Substitutions in a minibinder against 2,3-bisphosphoglycerate-dependent phosphoglycerate mutase

Target sequence: MLRLMLLRHAKSDWNDEGVHDHDRSLNSSGWKAAARVGAHIHQHKLHPKLILCSTALRTRQTLMEIMPYLRCDTRIQLLRDLYNSSDADYIDTIRAFGGGYDTALVIGHNTAIQDTALELTGKGNPEYMQQMQSKFPTSALAMIDFEEHRWSEIERRKGRIVSFFQPRHLQAVSGS

Starting binder sequence: MTKEEVLELLELGLDLFVKENGGNFLKAFKLGVKILKALYPEESDEEIEKDVKKIMDKVFDKWEV

Predicted starting complex, target first:
């Protein structure tokens, strides 16, 4: 069994001061939402063995905020191929870089993150599938399981959506 | 040695660590926290993590560029 987690970077600001898109940073609500994602990963023991992260500043800052919640055996790779790329490029990247890790987290951008999640998912709780199809907001985390044993073998529509976490929907510490 | 000078040396050390360890950014982050806690035990965890995050952002920037 392989577990894929797909995370859209946290909220960033639009800046008129000539900042290139690649270098846009998180805003204050984005920093808070990224921390909630990290806490969610820790609380539910969703420990990734591998993180594939876009080179953009906003994805790196999202990663930075979740790092305190991670175990030290997590491998992190920064990949330009996850910036301004399609769902097909994301799927190719996952197949190529997934290696022998049984759990991977991809931190990337819409619409590629949403399209990748929808393209790979063919089963699971219909409510999660509907939520994910409706909107994939910043800081949302989709968790998709595959029965295959190698990332090179994952196929469209073979994944099962296990959860779709949205930090703005969760406020309670316990019993929410 | 000023704290600024320590942070500059730590940045260099963590940059080299990442390069020598195949891009192991998570180990570098946790090592930075451990070092700064040892050098500045009076500082809060939040202050220590803030400083290490700034360093790691620079390490990330050098790595992919």
């Amino acid at each position: 069994m392989l577990r894929l987690m797909l995370l859209r970077h946290a909220k960033s600001d639009w800046n008129d001061e000539g900042v290139h898109d690649h270098d846009r940073s998180l805003n204050s609500s984005g920093w808070k939402a990224a921390a909630r994602v990290g806490a969610h990963i820790h609380q539910h023991k969703l420990h990734p063995k591998l993180i594939l992260c876009s080179t953009a500043l906003r994805t790196r800052q999202t990663l930075m905020e979740i790092m305190p919640y991670l175990r030290c055996d997590t491998r992190i790779q920064l990949l330009r191929d996850l910036y301004n790329s399609s769902d097909a490029d994301y799927i190719d990247t996952i197949r190529a870089f997934g290696g022998g890790y049984d759990t991977a987290l991809v931190i990337g951008h819409n619409t590629a993150i949403q399209d990748t999640a929808l393209e790979l998912t063919g089963k699971g709780n219909p409510e999660y599938m509907q939520q994910m199809q409706s909107k994939f907001p910043t800081s949302a985390l989709a968790m998709i399981d595959f029965e295959e044993h190698r990332w090179s073998e994952i196929e469209r529509r073979k994944g099962r959506i296990v959860s779709f976490f949205q930090p703005r929907h969760l406020q309670a510490v316990s019993g929410s | 040695m000023t704290k600024e000078e320590v942070l500059e040396l730590l940045e260099l050390g963590l940059d080299l660590f990442v390069k020598e360890n195949g891009g192991n950014f998570l180990k570098a982050f946790k090592l930075g926290v451990k070092i700064l806690k040892a050098l500045y035990p009076e500082e809060s965890d939040e202050e220590i993590e803030k400083d290490v995050k700034k360093i790691m952002d620079k390490v990330f920037d050098k790595w992919e560029v």

All structures and binding outcomes described here were predicted by computation, not measured.

Variant 1 made the substitution E64F in the binder's C-terminal loop and was predicted to be very helpful. The starting design could not be placed reliably on the target, whereas this one could, with F64 resting against target T55, R60, L78 and R80. An aromatic ring can cover both a leucine and the aliphatic stems of arginines, which probably supplied an anchor that glutamate could not. This became the best design so far.

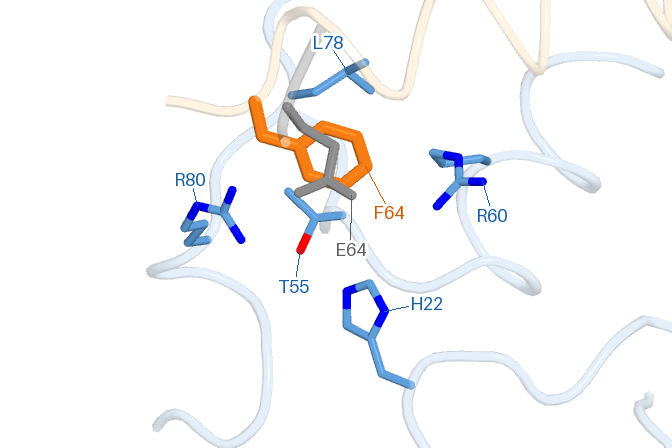
Binder E64F near target T55, R60, L78 and R80, with the old side chain gray, the new one orange and target residues blue. In every panel, a dashed line is a polar contact in that particular model; the text follows the consensus of the predictions, so the two can differ.

Variant 2 combined K53L and F60L in binder helix 3, and the pair was computed to be highly unfavorable. K53 had lain against target M64 and formed a salt bridge with target E65, while F60 had nestled among target R60, L63, M64, M67 and L78. The variant had no dependable docking position. Losing either the charge or the ring could have been responsible, and neither substitution was kept.

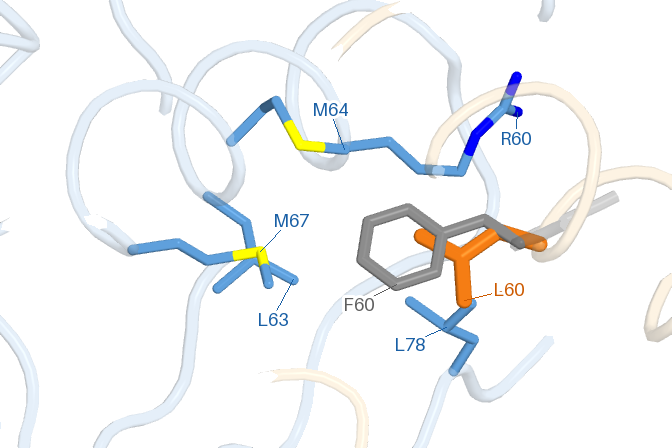
Binder F60L, overlaid on the earlier pose, among target R60, L63, M64, M67 and L78.

Variant 3 placed V65Q at the binder's C-terminus and was predicted to be very harmful. V65 had made backbone-to-backbone hydrogen bonds with target L78 and R80 and touched target L79. With glutamine, the binder's placement became uncertain. Since glutamine offers the same backbone groups, the contacts did not explain so large a loss. Valine stayed.

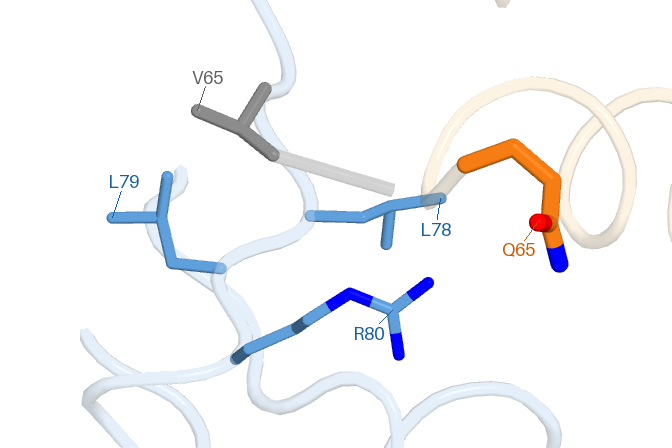
Binder V65Q, overlaid on the earlier pose, beside target L78, L79 and R80.

In variant 4, K53R alone was computed to be strongly unfavorable. Arginine preserved the positive charge, yet no reliable complex emerged. The lysine's fit over target M64 and toward target E65 may have depended on its slim chain and compact charged tip, which a broad guanidinium group would not reproduce. Lysine was retained.

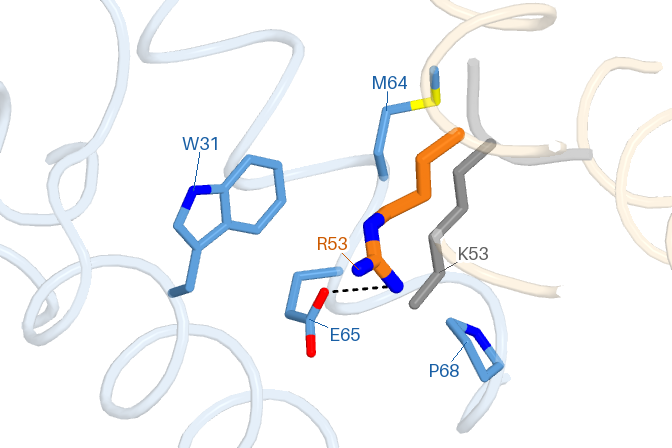
Binder K53R with target W31, M64, E65 and P68.

Variant 5 paired F29I in binder helix 2 with F60D in helix 3, a combination predicted to be very harmful. F29 had rested on target M67 and P68, and F60 had covered the neighboring patch, also touching M67. With both rings gone, the model found no convincing arrangement. Aspartate seemed poorly suited to a surface rich in leucine and methionine, but the blame could not be divided. Both substitutions were dropped.

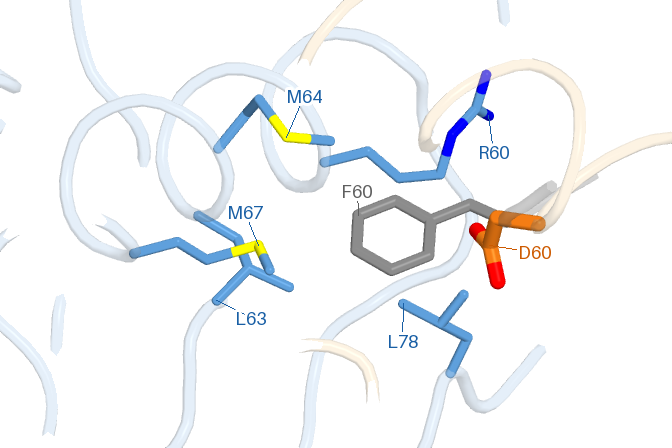
Binder F60D, overlaid on the earlier pose, with target R60, L63, M64, M67 and L78.

Variant 6 introduced L26M in binder helix 2 and was computed to be favorable. Leucine had contacted target M67, L70, C72 and I76, where a helix gives way to a loop and a strand. Methionine kept these partners and also reached target T74. Its longer, unbranched side chain probably followed this uneven, largely nonpolar surface more closely. The best design so far now carried E64F and L26M.

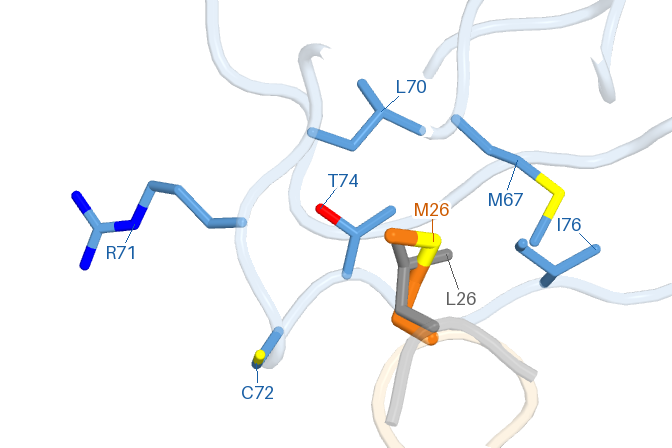
Binder L26M amid target M67, L70, C72, T74 and I76.

V65W, in variant 7, was predicted to be harmful. Tryptophan kept the valine's backbone hydrogen bonds to target L78 and R80, along with its contact with target L79. The much larger side chain thus found no new partner, although the unchanged contacts left the decline unexplained. It was not carried forward.

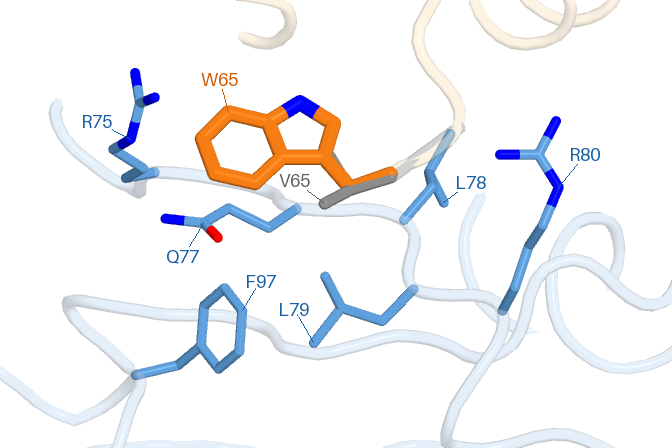
Binder V65W near target Q77, L78, L79, R80 and F97.

Variant 8 tried V65D, which was predicted to be harmless but brought no clear gain. Aspartate made no lasting contact with the target, giving up the valine's backbone hydrogen bonds. Elsewhere, binder K27 came against target C72 and binder D61 formed a salt bridge with target R60. These gains may have offset the release of the terminus. The best design so far was unchanged.

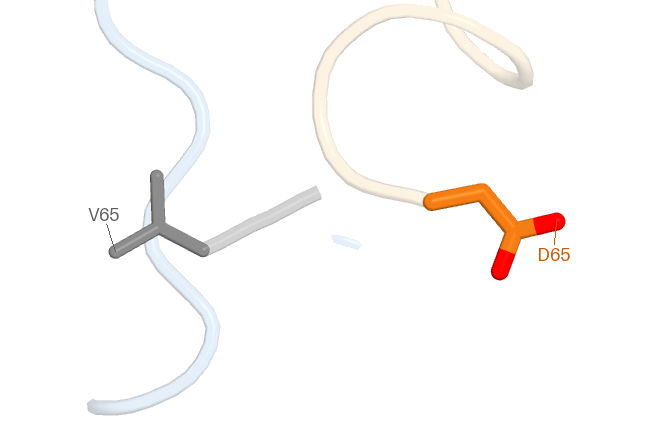
Binder V65D, with the old binder overlaid on the new pose and no target residue near enough to draw.

Variant 9 returned to V65Q, now with M26 present, and was computed to be favorable. Glutamine only grazed target R80, and the terminal backbone hydrogen bonds were gone. As with aspartate, binder K27 met target C72 and binder D61 paired with target R60; in addition, binder F64 reached target H22. The benefit seemed to come from these adjustments more than from glutamine itself. The same substitution had failed before L26M, so its predicted effect depended on the rest of the binder. V65Q joined the best design so far.

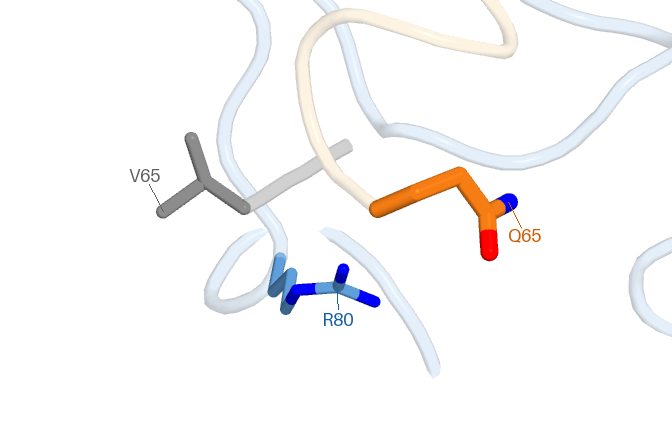
Binder V65Q beside target R80, with the old binder overlaid on the new pose.

For variant 10, L12E in binder helix 1 was predicted to be very harmful. Neither leucine nor glutamate had a persistent contact with the target, so the interface offered no explanation. One possibility was that leucine helped hold the binder's helices together and a charge disturbed that packing. L12 was kept.

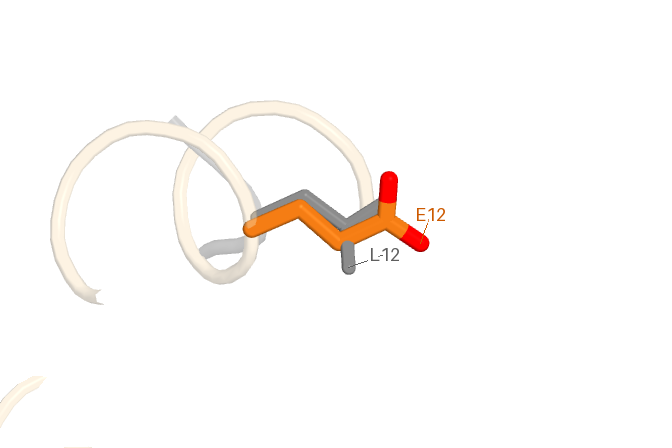
Binder L12E, with no target residue close enough to be shown.

Variant 11 lengthened an acidic side chain in binder helix 3 through D61E, and was computed to be essentially neutral. Glutamate maintained the aspartate's salt bridge to target R60, although binder M56 lost touch with target M64. The flexible arginine could apparently accommodate either length of acid. With nothing gained, D61 remained.

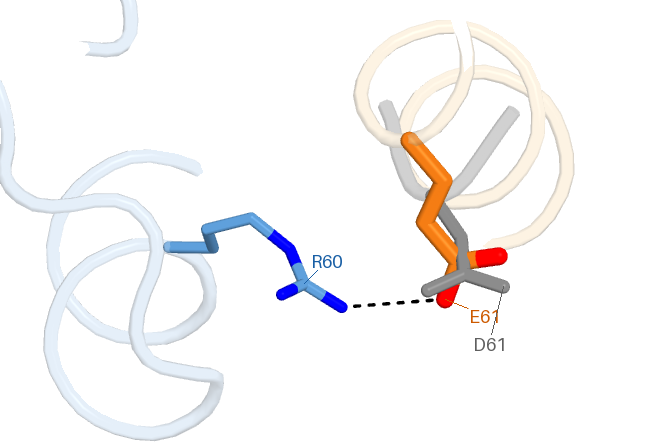
Binder D61E next to target R60.

Variant 12 made F29L on its own, and the change was computed to be highly unfavorable. Where phenylalanine had lain on target M67 and P68, leucine left the binder without a trustworthy placement. Nonpolar character alone was apparently insufficient. A flat aromatic face stacks well on proline and against methionine sulfur, which may be what leucine lacked. The substitution was discarded.

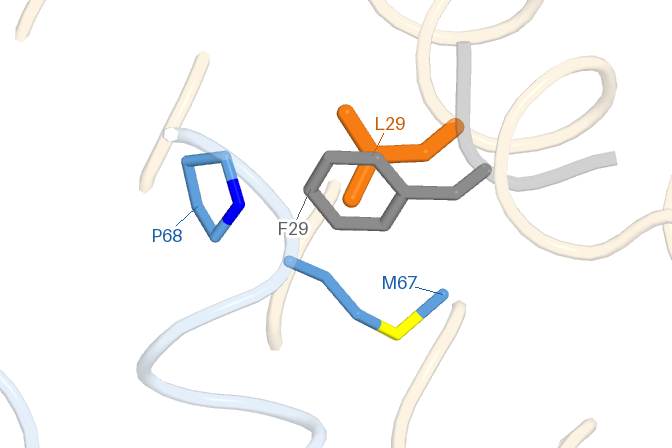
Binder F29L facing target M67 and P68.

In variant 13, N24L in the loop before binder helix 2 was predicted to be very harmful. Asparagine had lightly brushed target C72 and R75. Leucine brushed only R75, and binder M56 lost its contact with target M64. These small changes did not account well for the size of the drop, though a nonpolar side chain may have suited neither the loop nor the charged neighbor. N24 stayed in place.

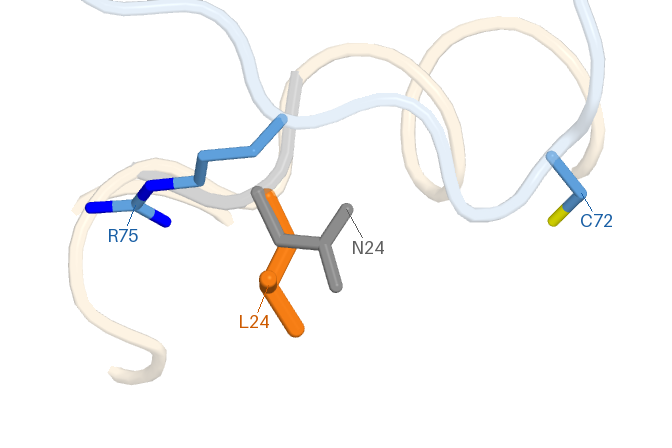
Binder N24L near target C72 and R75.

F29N, in variant 14, was computed to be strongly unfavorable. The binder again had no reliable position once the ring over target M67 and P68 was removed. A small polar amide would cover little of that surface and find few hydrogen-bonding partners on those side chains. Phenylalanine was retained.

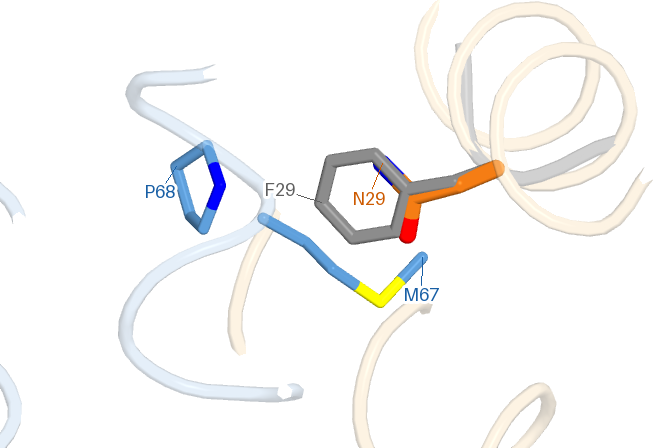
Binder F29N, overlaid on the earlier pose, by target M67 and P68.

Variant 15 combined N24L with D57E in binder helix 3 and was predicted to be very harmful. L24 made no sustained target contact, and E57 lay against target M64 in place of the aspartate's salt bridge to target R60. Binder K30 gained a hydrogen bond to the backbone of target P68, while binder M56 and W63 met target M67 and L78, respectively. However, binder G22 lost its backbone hydrogen bond to target R75, and binder K53 left target P68. N24L had already fared very poorly alone, so the effect of D57E remained unclear. Neither was adopted.

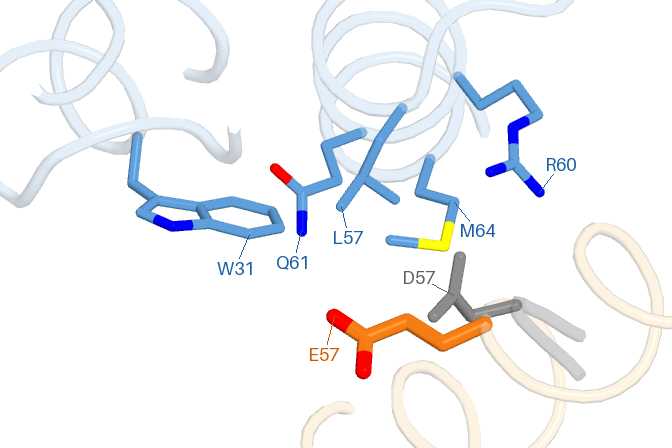
Binder D57E with target L57, R60, Q61 and M64.

Variant 16 brought together N24E and K50R, which were predicted to be helpful as a pair. Glutamate turned the asparagine's glancing contacts into a salt bridge with R75 on the target strand, and binder K30 gained a hydrogen bond to the backbone of target P68. Position 50, in binder helix 3, had no consistent target contact as either lysine or arginine. The new charge pair was a plausible source of the gain, but neither substitution was tested alone. Both entered the best design so far.

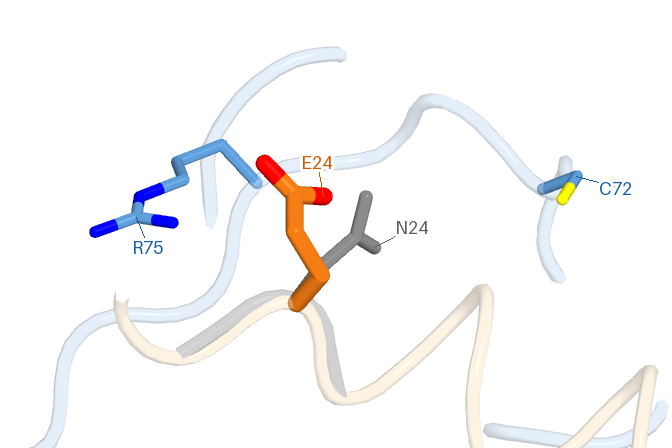
Binder N24E beside target C72 and R75.

Variant 17 carried F29V and was computed to be highly unfavorable. Even with the accumulated improvements, the binder could not be docked with confidence. Short, branched valine probably could not span target M67 and P68 as the ring had, and it is also less at home in a helix. F29 was kept.

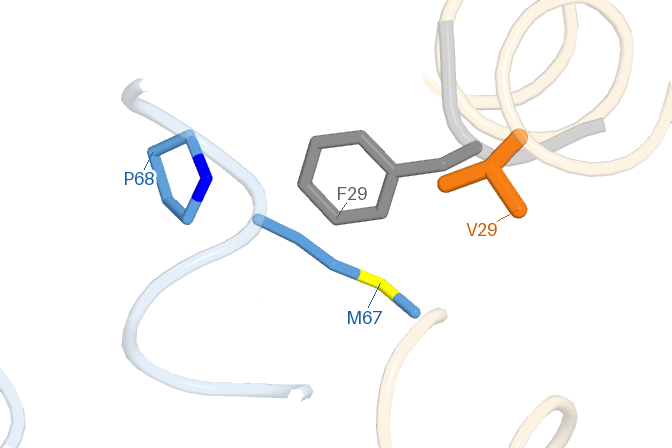
Binder F29V opposite target M67 and P68.

In variant 18, F60E was predicted to be very harmful. Phenylalanine had been seated among target R60, L63, M64, M67 and L78, and replacing it alone left no well-defined complex. Glutamate might in principle have paired with target R60, but it would have put a charge into a mostly nonpolar patch and left that patch poorly filled. It was rejected.

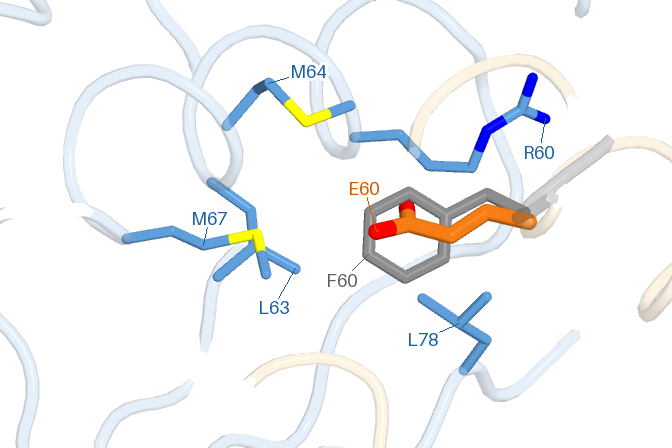
Binder F60E, overlaid on the earlier pose, among target R60, L63, M64, M67 and L78.

The best design overall was variant 16, carrying N24E, L26M, K50R, E64F and V65Q. It had a confidently modelled interface and was predicted to be far more favorable than the starting design.

Final binder sequence: MTKEEVLELLELGLDLFVKENGGEFMKAFKLGVKILKALYPEESDEEIERDVKKIMDKVFDKWFQ

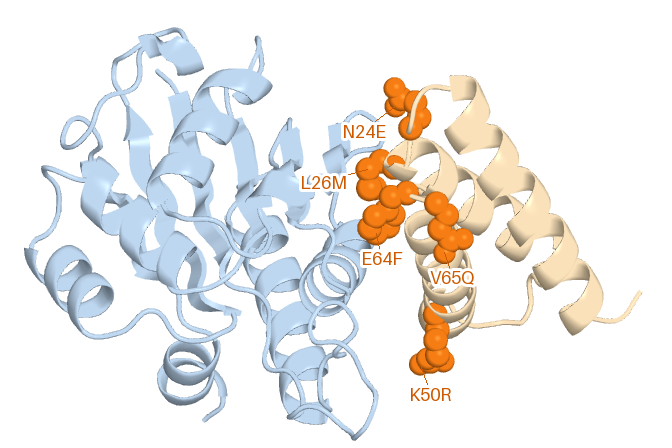
The whole final complex, with the target pale blue, the binder pale orange and side chains differing from the start as orange spheres.

The predictions favored a binder that covered the target's nonpolar surface from L63, M64, M67 and P68 across to I76 and L78. Phenylalanine was preferred at binder position 29, over target M67 and P68, and at binder position 60, in the adjoining patch. Another phenylalanine at binder position 64 lay against target H22, T55 and R60, with its backbone hydrogen-bonded to target R80. Methionine was favored over leucine at binder position 26, reaching toward target T74, while neighboring binder F25 rested on target I76.

Around this core, the favored design matched the target's charges. It placed lysine at binder position 53 for target E65, aspartate at 57 and either acid at 61 for target R60, and glutamate at 24 for target R75, though that glutamate was only tested alongside K50R. The backbones of binder G22 and G23 also hydrogen-bonded to target R75, and binder K30 bonded to the backbone of target P68 and L70.

The predictions argued against smaller or polar replacements for binder F29 and F60, arginine at 53, leucine at 24, tryptophan at 65, and glutamate at 12, even though that position lay off the interface. Glutamine at binder position 65 was favored only once M26 was in place, so its predicted benefit should not be assumed to transfer to another design.